# Reshaping an antibody interface against an Immunity protein 35 domain

Our target was an Immunity protein 35 domain-containing protein from Kitasatospora, with this sequence: MLSRSEAHDRAKEFLDQHYVNDPMTIVLQPELTAEHDWAWAVRFDSQEHLDTGDIFKAPFNRLLIVPKDGSPVHLAPTGFTMDQTAHYLGTGEHPGQQTEG

Our starting binder was an antibody Fv, with these heavy and light chains: VH: EVQLQQSGAELVRPGALVKLSCKASGFTITKYGMHWVKQRPEQGLELIGWISPSKGKTIYDPKFQDKASITADTSSNTAYLQLSSLTSEDTAVYYCARNIGPTGLYWGQGTTLTVSS VL: DIKMTQSPSSMSASLGESVTITCKASRDIWFDLSWYQQKPWKSPKTLIYYGKKLEDGVPSRFSGSGSGQDYSLTISSLESDDTATYYCLQTSGLIYTFGSGTKLELK

This is the structural model for those sequences.
């Protein structure tokens, strides 16, 4: 079971790779990390968005899911309703393939 | 210290045009998202639009696209809201605001605009 | 566009009581939400940012909670100075949208 600290390390590894060729400067926001039964929800952003508040400088998705069992880190699905997100974070069950915003 | 000083109250007639100003000190206005917000007593707070430093353009709420023009003057460090074809529906307090990071706004003191025949 | 549904529109409560105001977004905004207090003839004042973080100088009897689409502002141990209108604001979208406001009056 990954600790909060280990989850942040895994999140940083994922983000460094995912954005390796992107001009954005990606940073974690560890103070916004939320714990769920099966995963850590880890918030991140770009320094450019943090500095200016300009949403055009932000990553499209700013939430990572880090499973506590060591399963692959992944971006939180977009377009989920409140109930779908709560269900996913509570159970690990994906509500379907619909992620349209 | 960060300050947003807005221009004084305006009393104008229908059909006129008005330009409200918001002078910044303590920061450079073209570095941040600068927003204009309308408030009527019964309508709450509505974003009019904002200037994007990364796009160099103003982004408007569609409701205000034909009503408002938002500009900024770097040399005077001042943002402007121009309102055209004024009607009684434009009677409101208008705020300028700067982003404090992604979720916060720092507000000017507001400018009261009254449109009266 | 992200729509914000704020409730209730108004409420009346006694000194020392606790009240809760809610905002629901039309999609996930994952902590891109702030709460503001506005007193008559004054500009809005930030209370909470990132859905739960208290702004410096704001009393700890104000608290924010929620995630995803559903957020709440709780004011405990109400004081007369808390008479104001409260707004939420989402900043996740290209166009920011406010909740419709909650007018709180103390008896």
């Amino acid at each position: 079971m990954l600790s909060r600290s280990e989850a942040h390390d895994r999140a940083k590894e994922f983000l460094d790779q995912h954005y390796v060729n992107d001009p954005m400067t990606i940073v974690l926001q560890p103070e916004l990390t939320a714990e769920h039964d099966w995963a850590w929800a880890v918030r991140f952003d770009s320094q450019e968005h943090l500095d200016t508040g300009d949403i055009f400088k932000a990553p499209f998705n700013r939430l990572l899911i880090v499973p506590k069992d060591g399963s692959p880190v992944h971006l939180a699905p977009t377009g989920f309703t409140m109930d779908q997100t709560a269900h996913y974070l509570g159970t690990g069950e994906h509500p379907g393939q619909q992620t349209e915003g | 210290e960060v300050q947003l000083q807005q221009s004084g109250a305006e009393l104008v007639r229908p059909g006129a045009l008005v330009k409200l100003s918001c002078k910044a000190s303590g920061f450079t206005i073209t570095k941040y998202g600068m927003h204009w917000v309308k408030q009527r007593p019964e309508q709450g707070l509505e974003l009019i639009g904002w200037i994007s430093p990364s796009k160099g353009k103003t982004i408007y709420d569609p409701k205000f696209q034909d009503k408002a023009s938002i500009t900024a003057d770097t040399s005077s460090n001042t943002a402007y809201l121009q309102l055209s074809s004024l009607t009684s529906e434009d009677t409101a307090v208008y705020y300028c605001a700067r982003n404090i990071g992604p979720t916060g706004l720092y507000w000017g003191q507001g400018t009261t605009l009254t449109v009266s025949s | 566009d992200i729509k914000m549904t704020q409730s209730p529109s108004s409420m009346s409560a006694s000194l020392g009581e606790s009240v809760t105001i809610t905002c629901k977004a039309s999609r996930d905004i994952w902590f891109d939400l702030s709460w503001y207090q506005q007193k008559p003839w004054k500009s809005p004042k930030t209370l909470i940012y990132y859905g739960k973080k208290l702004e410096d100088g704001v009393p700890s009897r104000f608290s924010g909670s929620g995630s995803g689409q559903d957020y709440s502002l709780t004011i405990s141990s109400l004081e007369s100075d808390d008479t104001a209108t409260y707004y939420c604001l989402q900043t996740s979208g290209l166009i920011y949208t406010f909740g419709s406001g909650t007018k709180l009056e103390l008896k």

The site had two parts. The heavy chain gathered around target residues 49 to 57, where Asp54 offered a polar handle beside the hydrophobic Ile55 and Phe56. The light chain mainly covered target Gln29, Glu31, Leu32 and Arg43. Numbering runs sequentially along each chain and follows no antibody scheme.

Every structure and every shift in binding came from computation, and none was checked by experiment. Each design was built on, and compared with, the best one so far, which we will call the template.

## 1. Heavy 33, 53 and 54 with light 93

We began with asparagine in place of heavy Gly33, leucine in place of heavy Pro53, aspartate in place of heavy Ser54 and asparagine in place of light Gly93. Together they were predicted to impair binding.

In the template, heavy Pro53 rested against target Asp54 and heavy Ser54 hydrogen-bonded to it, while both glycines only grazed the target. The variant could not be placed reliably. Repulsion between the two aspartates was plausible, but no substitution could be singled out.

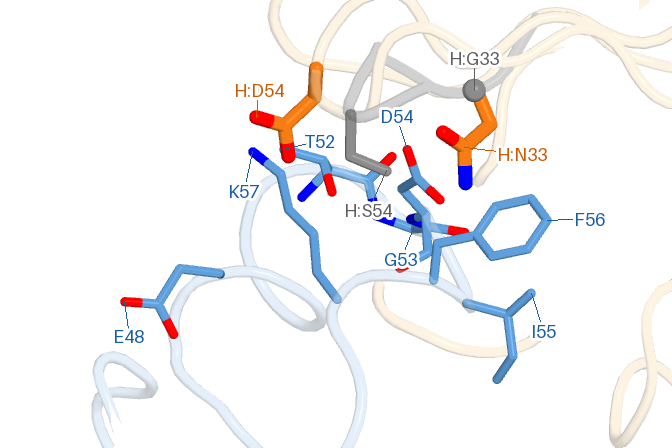
Heavy Asp54 and Asn33 are overlaid on the template's pose near target Thr52, Asp54 and Lys57, with old side chains gray, new ones orange and target residues blue. Here and below, any dashes link polar atoms that lie close in one sampled model; the text counts only contacts that most of the models share.

## 2. Heavy 52

Asparagine in place of heavy Ser52 was predicted to be deleterious. This CDR-H2 serine had hydrogen-bonded to target Asp54 while lying against target Phe56. Asparagine can also donate a hydrogen bond, so its extra length may have been the problem, though there was no dependable model to inspect.

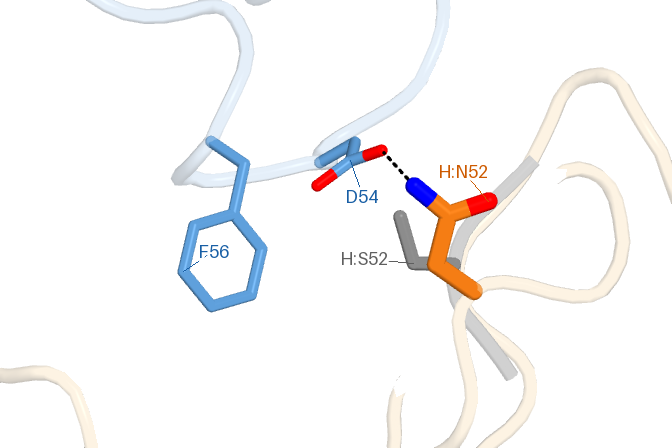
Asparagine in place of heavy Ser52 is shown beside target Asp54 and Phe56.

## 3. Light 53

Phenylalanine in place of light Lys53 was predicted to improve binding greatly, and this design became the template.

The CDR-L2 lysine had formed a salt bridge with target Glu31. The ring gave that up, but still lay against Glu31 and also reached target Leu32. Elsewhere, light Lys24 met target Met82 and light Asp28 met target Thr85. Exposed salt bridges often yield little because water competes for both charges, so covering a leucine was probably the better bargain.

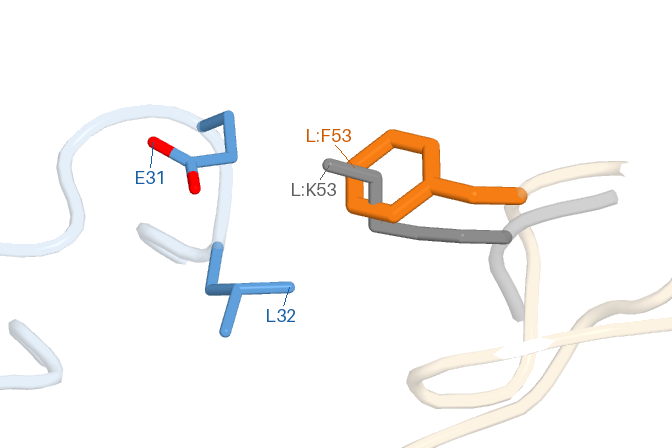
Phenylalanine in place of light Lys53 is shown with target Glu31 and Leu32.

## 4. Heavy 33

With arginine in place of heavy Gly33, binding was predicted to be severely impaired. In the template, this CDR-H1 glycine made a backbone-to-backbone hydrogen bond with target Thr52. No trustworthy pose emerged for the variant, but so close an approach probably left too little room for arginine.

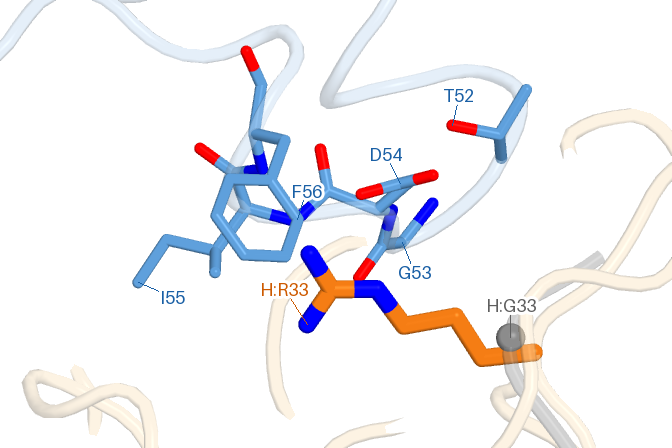
Arginine in place of heavy Gly33 is overlaid on the template's pose near target Thr52 through Phe56.

## 5. Light 94

Phenylalanine in place of light Leu94 was predicted to be neutral, so the template stood. The CDR-L3 leucine had touched target Phe56, and the ring touched target Ile55 as well. Notice that extra hydrophobic contact did not automatically bring a predicted gain.

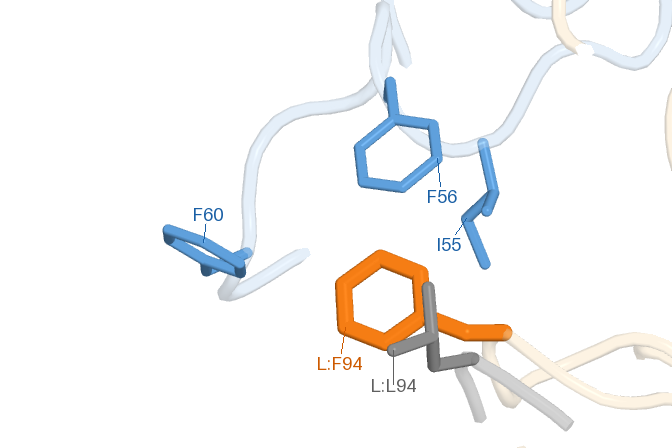
Phenylalanine in place of light Leu94 appears with target Ile55, Phe56 and Phe60.

## 6. Light 31

Next came proline in place of light Phe31, which was predicted to be beneficial and was carried forward.

Both residues sat against target Leu32, so the visible differences lay elsewhere. Light Trp30 gained packing against target Ala34 and Arg43, while light Lys24 lost target Met82 and light Asp28 lost target Thr85. Proline restricts the backbone, and it may have held CDR-L1 in a shape that presented the tryptophan better.

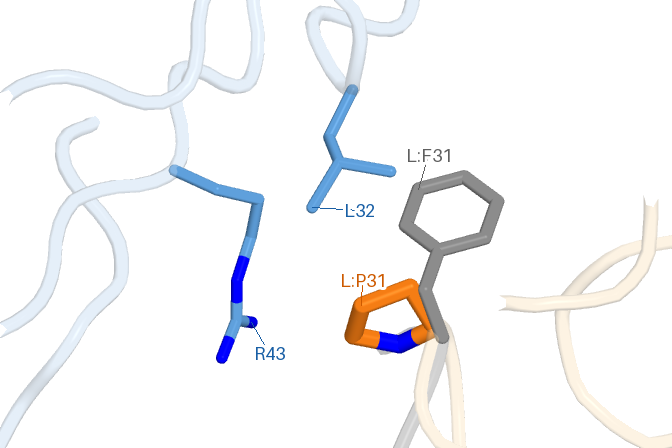
Proline in place of light Phe31 is shown near target Leu32 and Arg43.

## 7. Heavy 54 and 104 with light 31 and 53

This design put aspartate in place of heavy Ser54, serine in place of heavy Gly104, phenylalanine in place of light Pro31 and lysine in place of light Phe53. The set was predicted to be deleterious.

The pose shifted, and heavy position 54 lost its hydrogen bonds to target Asp54. Light Lys53 recovered its salt bridge with target Glu31 but left target Leu32, which light Phe31 still touched. Heavy position 104 made no lasting contact either way. Since two beneficial substitutions were also undone, the aspartate could not take all the blame.

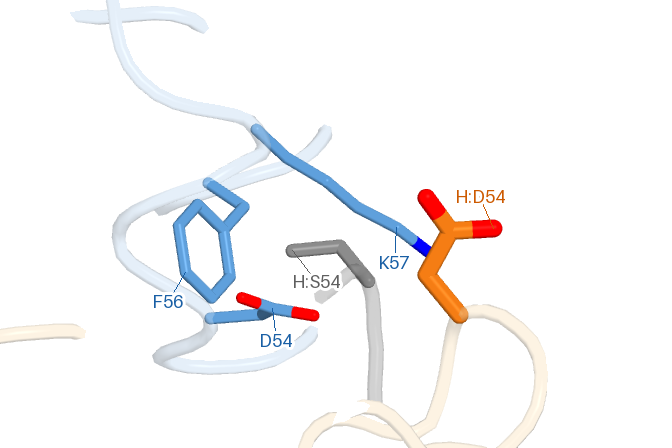
Aspartate in place of heavy Ser54 is shown with target Asp54, Phe56 and Lys57.

## 8. Heavy 99

Histidine in place of heavy Asn99 was predicted to impair binding. Either side chain lay against target Gly53, but further along CDR-H3, heavy Pro102 lost its hold on target His49 and Leu50. Light Trp30 also traded target Ala34 for Leu32. The bulkier ring may have disturbed its loop without adding a bond in return.

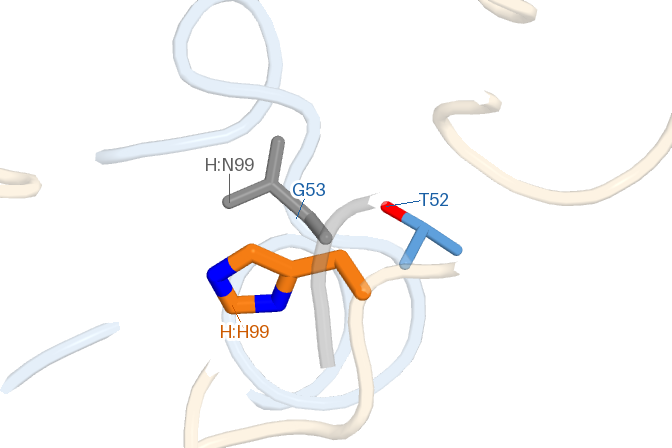
Histidine in place of heavy Asn99 appears beside target Thr52 and Gly53.

## 9. Heavy 101

For arginine in place of heavy Gly101, the prediction was deleterious. The glycine had brushed target Leu50 and Gly53, whereas the arginine only skimmed Leu50 and found no charged partner. CDR-H3 may have surrendered glycine's flexibility for nothing, though the contacts said little.

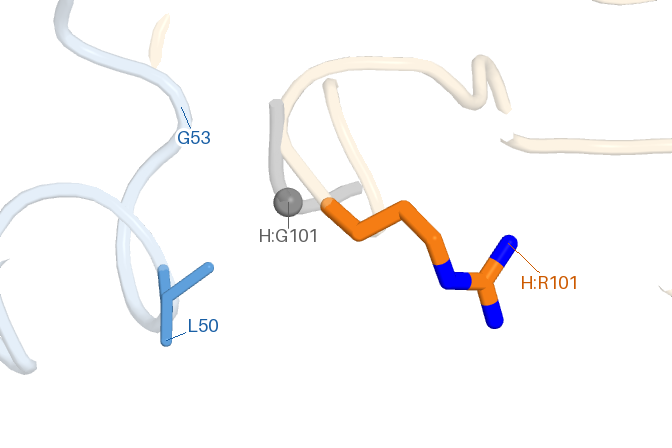
Arginine in place of heavy Gly101 is shown near target Leu50 and Gly53.

## 10. Heavy 33, 99 and 101 with light 94

Here we had alanine in place of heavy Gly33, histidine in place of heavy Asn99, arginine in place of heavy Gly101 and arginine in place of light Leu94. The combination was predicted to improve binding, and all four entered the template.

Heavy Ala33 kept the backbone bond to target Thr52 and added contact with target Gly53. Heavy His99 now hydrogen-bonded to the backbone of target Leu50 and Gly53, and heavy Arg101 formed a salt bridge with target Asp51. Light Arg94 lay against target Phe56, as leucine had. The new polar bonds apparently outweighed the packing lost by heavy Tyr32 and Pro102.

Remember that heavy His99 and Arg101 had each been predicted to be deleterious alone. Their value seemed to depend on their company, though we could not tell which partner mattered.

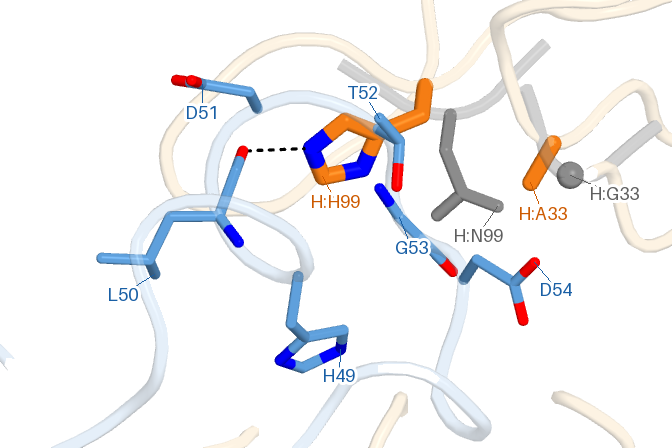
Histidine in place of heavy Asn99 and alanine in place of heavy Gly33 are shown along target His49 through Asp54.

## 11. Light 28, 50, 92 and 94

The light chain then received tyrosine in place of Asp28, aspartate in place of Tyr50, valine in place of Ser92 and lysine in place of Arg94. This was predicted to be strongly deleterious.

Light position 28 lost a backbone hydrogen bond with target Asp83, and light position 50 lost its hydrogen bond to target Gln29. Light Val92 made no stable contact, while light Lys94 stayed on target Phe56. The salt bridge from heavy Arg101 to target Asp51 also vanished, so several polar losses probably added up.

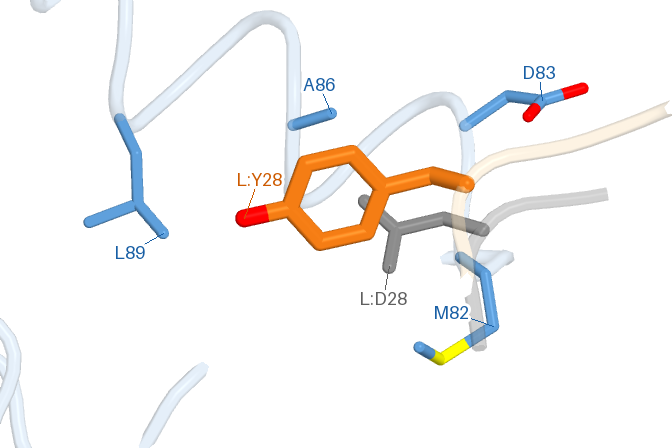
Tyrosine in place of light Asp28 appears with target Met82, Asp83, Ala86 and Leu89.

## 12. Heavy 33 and 55 with light 53 and 92

Serine in place of heavy Ala33, leucine in place of heavy Lys55, methionine in place of light Phe53 and alanine in place of light Ser92 were together predicted to impair binding sharply.

The first three had engaged target Thr52 and Gly53, target Phe56, and target Glu31 and Leu32, respectively. Losing the light Phe53 ring was a reasonable suspect, but without a credible model of the complex the cause stayed open.

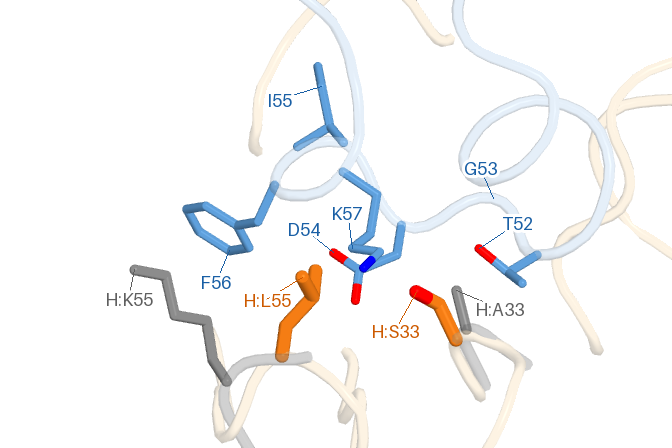
Serine in place of heavy Ala33 and leucine in place of heavy Lys55 are overlaid on the template's pose beside target Thr52 through Lys57.

## 13. Light 92

Tyrosine in place of light Ser92 was predicted to be deleterious. The CDR-L3 serine had hardly reached target Met82, whereas the tyrosine made a backbone hydrogen bond with target Arg62. Light Trp30 left target Ala34 but gained interactions with target Arg43, Leu63 and Thr85. These apparently richer contacts did not explain the outcome.

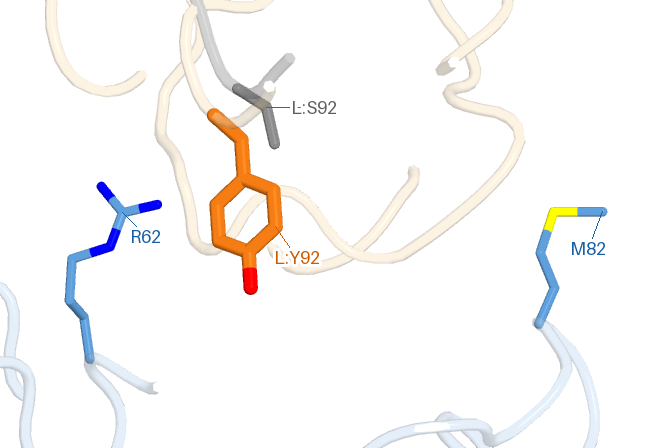
Tyrosine in place of light Ser92 is shown with target Arg62 and Met82.

## 14. Heavy 50

With leucine in place of heavy Trp50, the predicted effect was neutral, and the template kept its tryptophan. That CDR-H2 ring had spanned target Asp54, Ile55 and Phe56, while leucine made no consistent contact. Neighbors may have compensated, since heavy Ser54 and heavy Lys57 reached target Phe56 and heavy Ile59 reached target Ile55, although other contacts were lost.

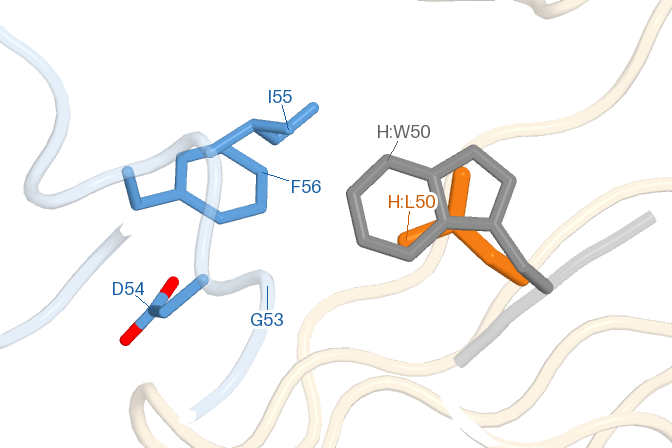
Leucine in place of heavy Trp50 appears near target Gly53 through Phe56.

## 15. Heavy 52

Lysine in place of heavy Ser52 was predicted to impair binding severely. You might have expected a positive charge to suit target Asp54, but no convincing pose was found. As with asparagine, the likely reading was that a longer side chain could not reproduce serine's snug fit against target Asp54 and Phe56.

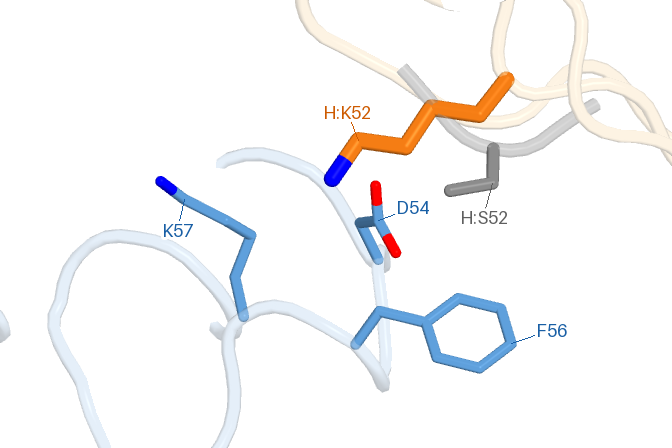
Lysine in place of heavy Ser52 is overlaid on the template's pose by target Asp54, Phe56 and Lys57.

## 16. Light 96

Arginine in place of light Tyr96 was predicted to be neutral and was not kept. Both side chains merely grazed target Gly53, which suggested that this CDR-L3 position contributed little directly.

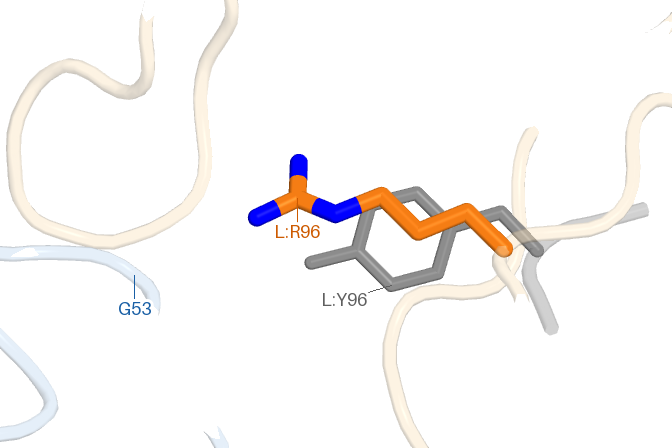
Arginine in place of light Tyr96 is shown near target Gly53.

## 17. Light 50

Isoleucine in place of light Tyr50 was predicted to be highly deleterious. The CDR-L2 tyrosine had hydrogen-bonded to target Gln29 while resting on target Leu32. The variant's placement was uncertain, but isoleucine lacks both the reach and the hydroxyl, so hydrophobicity alone was probably insufficient.

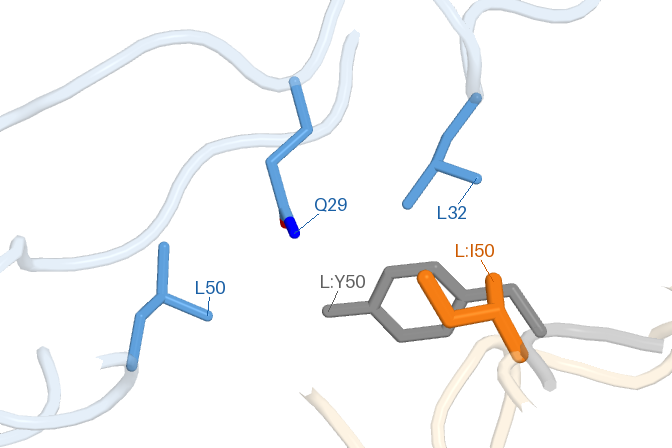
Isoleucine in place of light Tyr50 appears with target Gln29, Leu32 and Leu50.

## What this target wanted

The best overall was design 10, predicted to bind far better than the start. It carried heavy Ala33, His99 and Arg101 with light Pro31, Phe53 and Arg94, in these sequences: VH: EVQLQQSGAELVRPGALVKLSCKASGFTITKYAMHWVKQRPEQGLELIGWISPSKGKTIYDPKFQDKASITADTSSNTAYLQLSSLTSEDTAVYYCARHIRPTGLYWGQGTTLTVSS VL: DIKMTQSPSSMSASLGESVTITCKASRDIWPDLSWYQQKPWKSPKTLIYYGKFLEDGVPSRFSGSGSGQDYSLTISSLESDDTATYYCLQTSGRIYTFGSGTKLELK

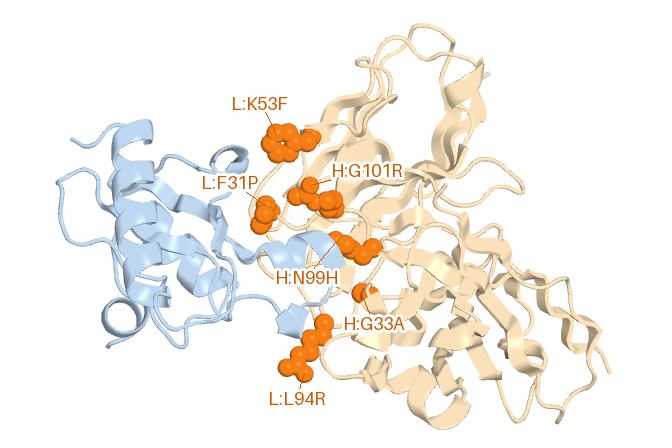
The whole final complex is shown with the target pale blue, the binder pale orange and the side chains that differ from the start as orange spheres.

On the heavy chain, the predictions favored small hydrogen-bonding residues facing target Asp54: serine at 52 and, less certainly, at 54. They also favored alanine at 33, histidine at 99 and arginine at 101, adopted as a group with light Arg94, to engage the backbone of target residues 50 to 53 and the charge of target Asp51.

On the light chain, they favored surrounding target Leu32 with an aromatic ring at 53, proline at 31 and a tyrosine at 50 that also bonded to target Gln29. Heavy 50 and light 94, both beside target Phe56, tolerated the single substitutions tried, as did light 96.

The predictions argued against longer side chains at heavy 52, bulk at heavy 33 or light 92, loss of light Tyr50 and, tentatively, an acid facing target Asp54. They also discouraged introducing heavy His99 or Arg101 alone, since each found its bonding partners only in the combination.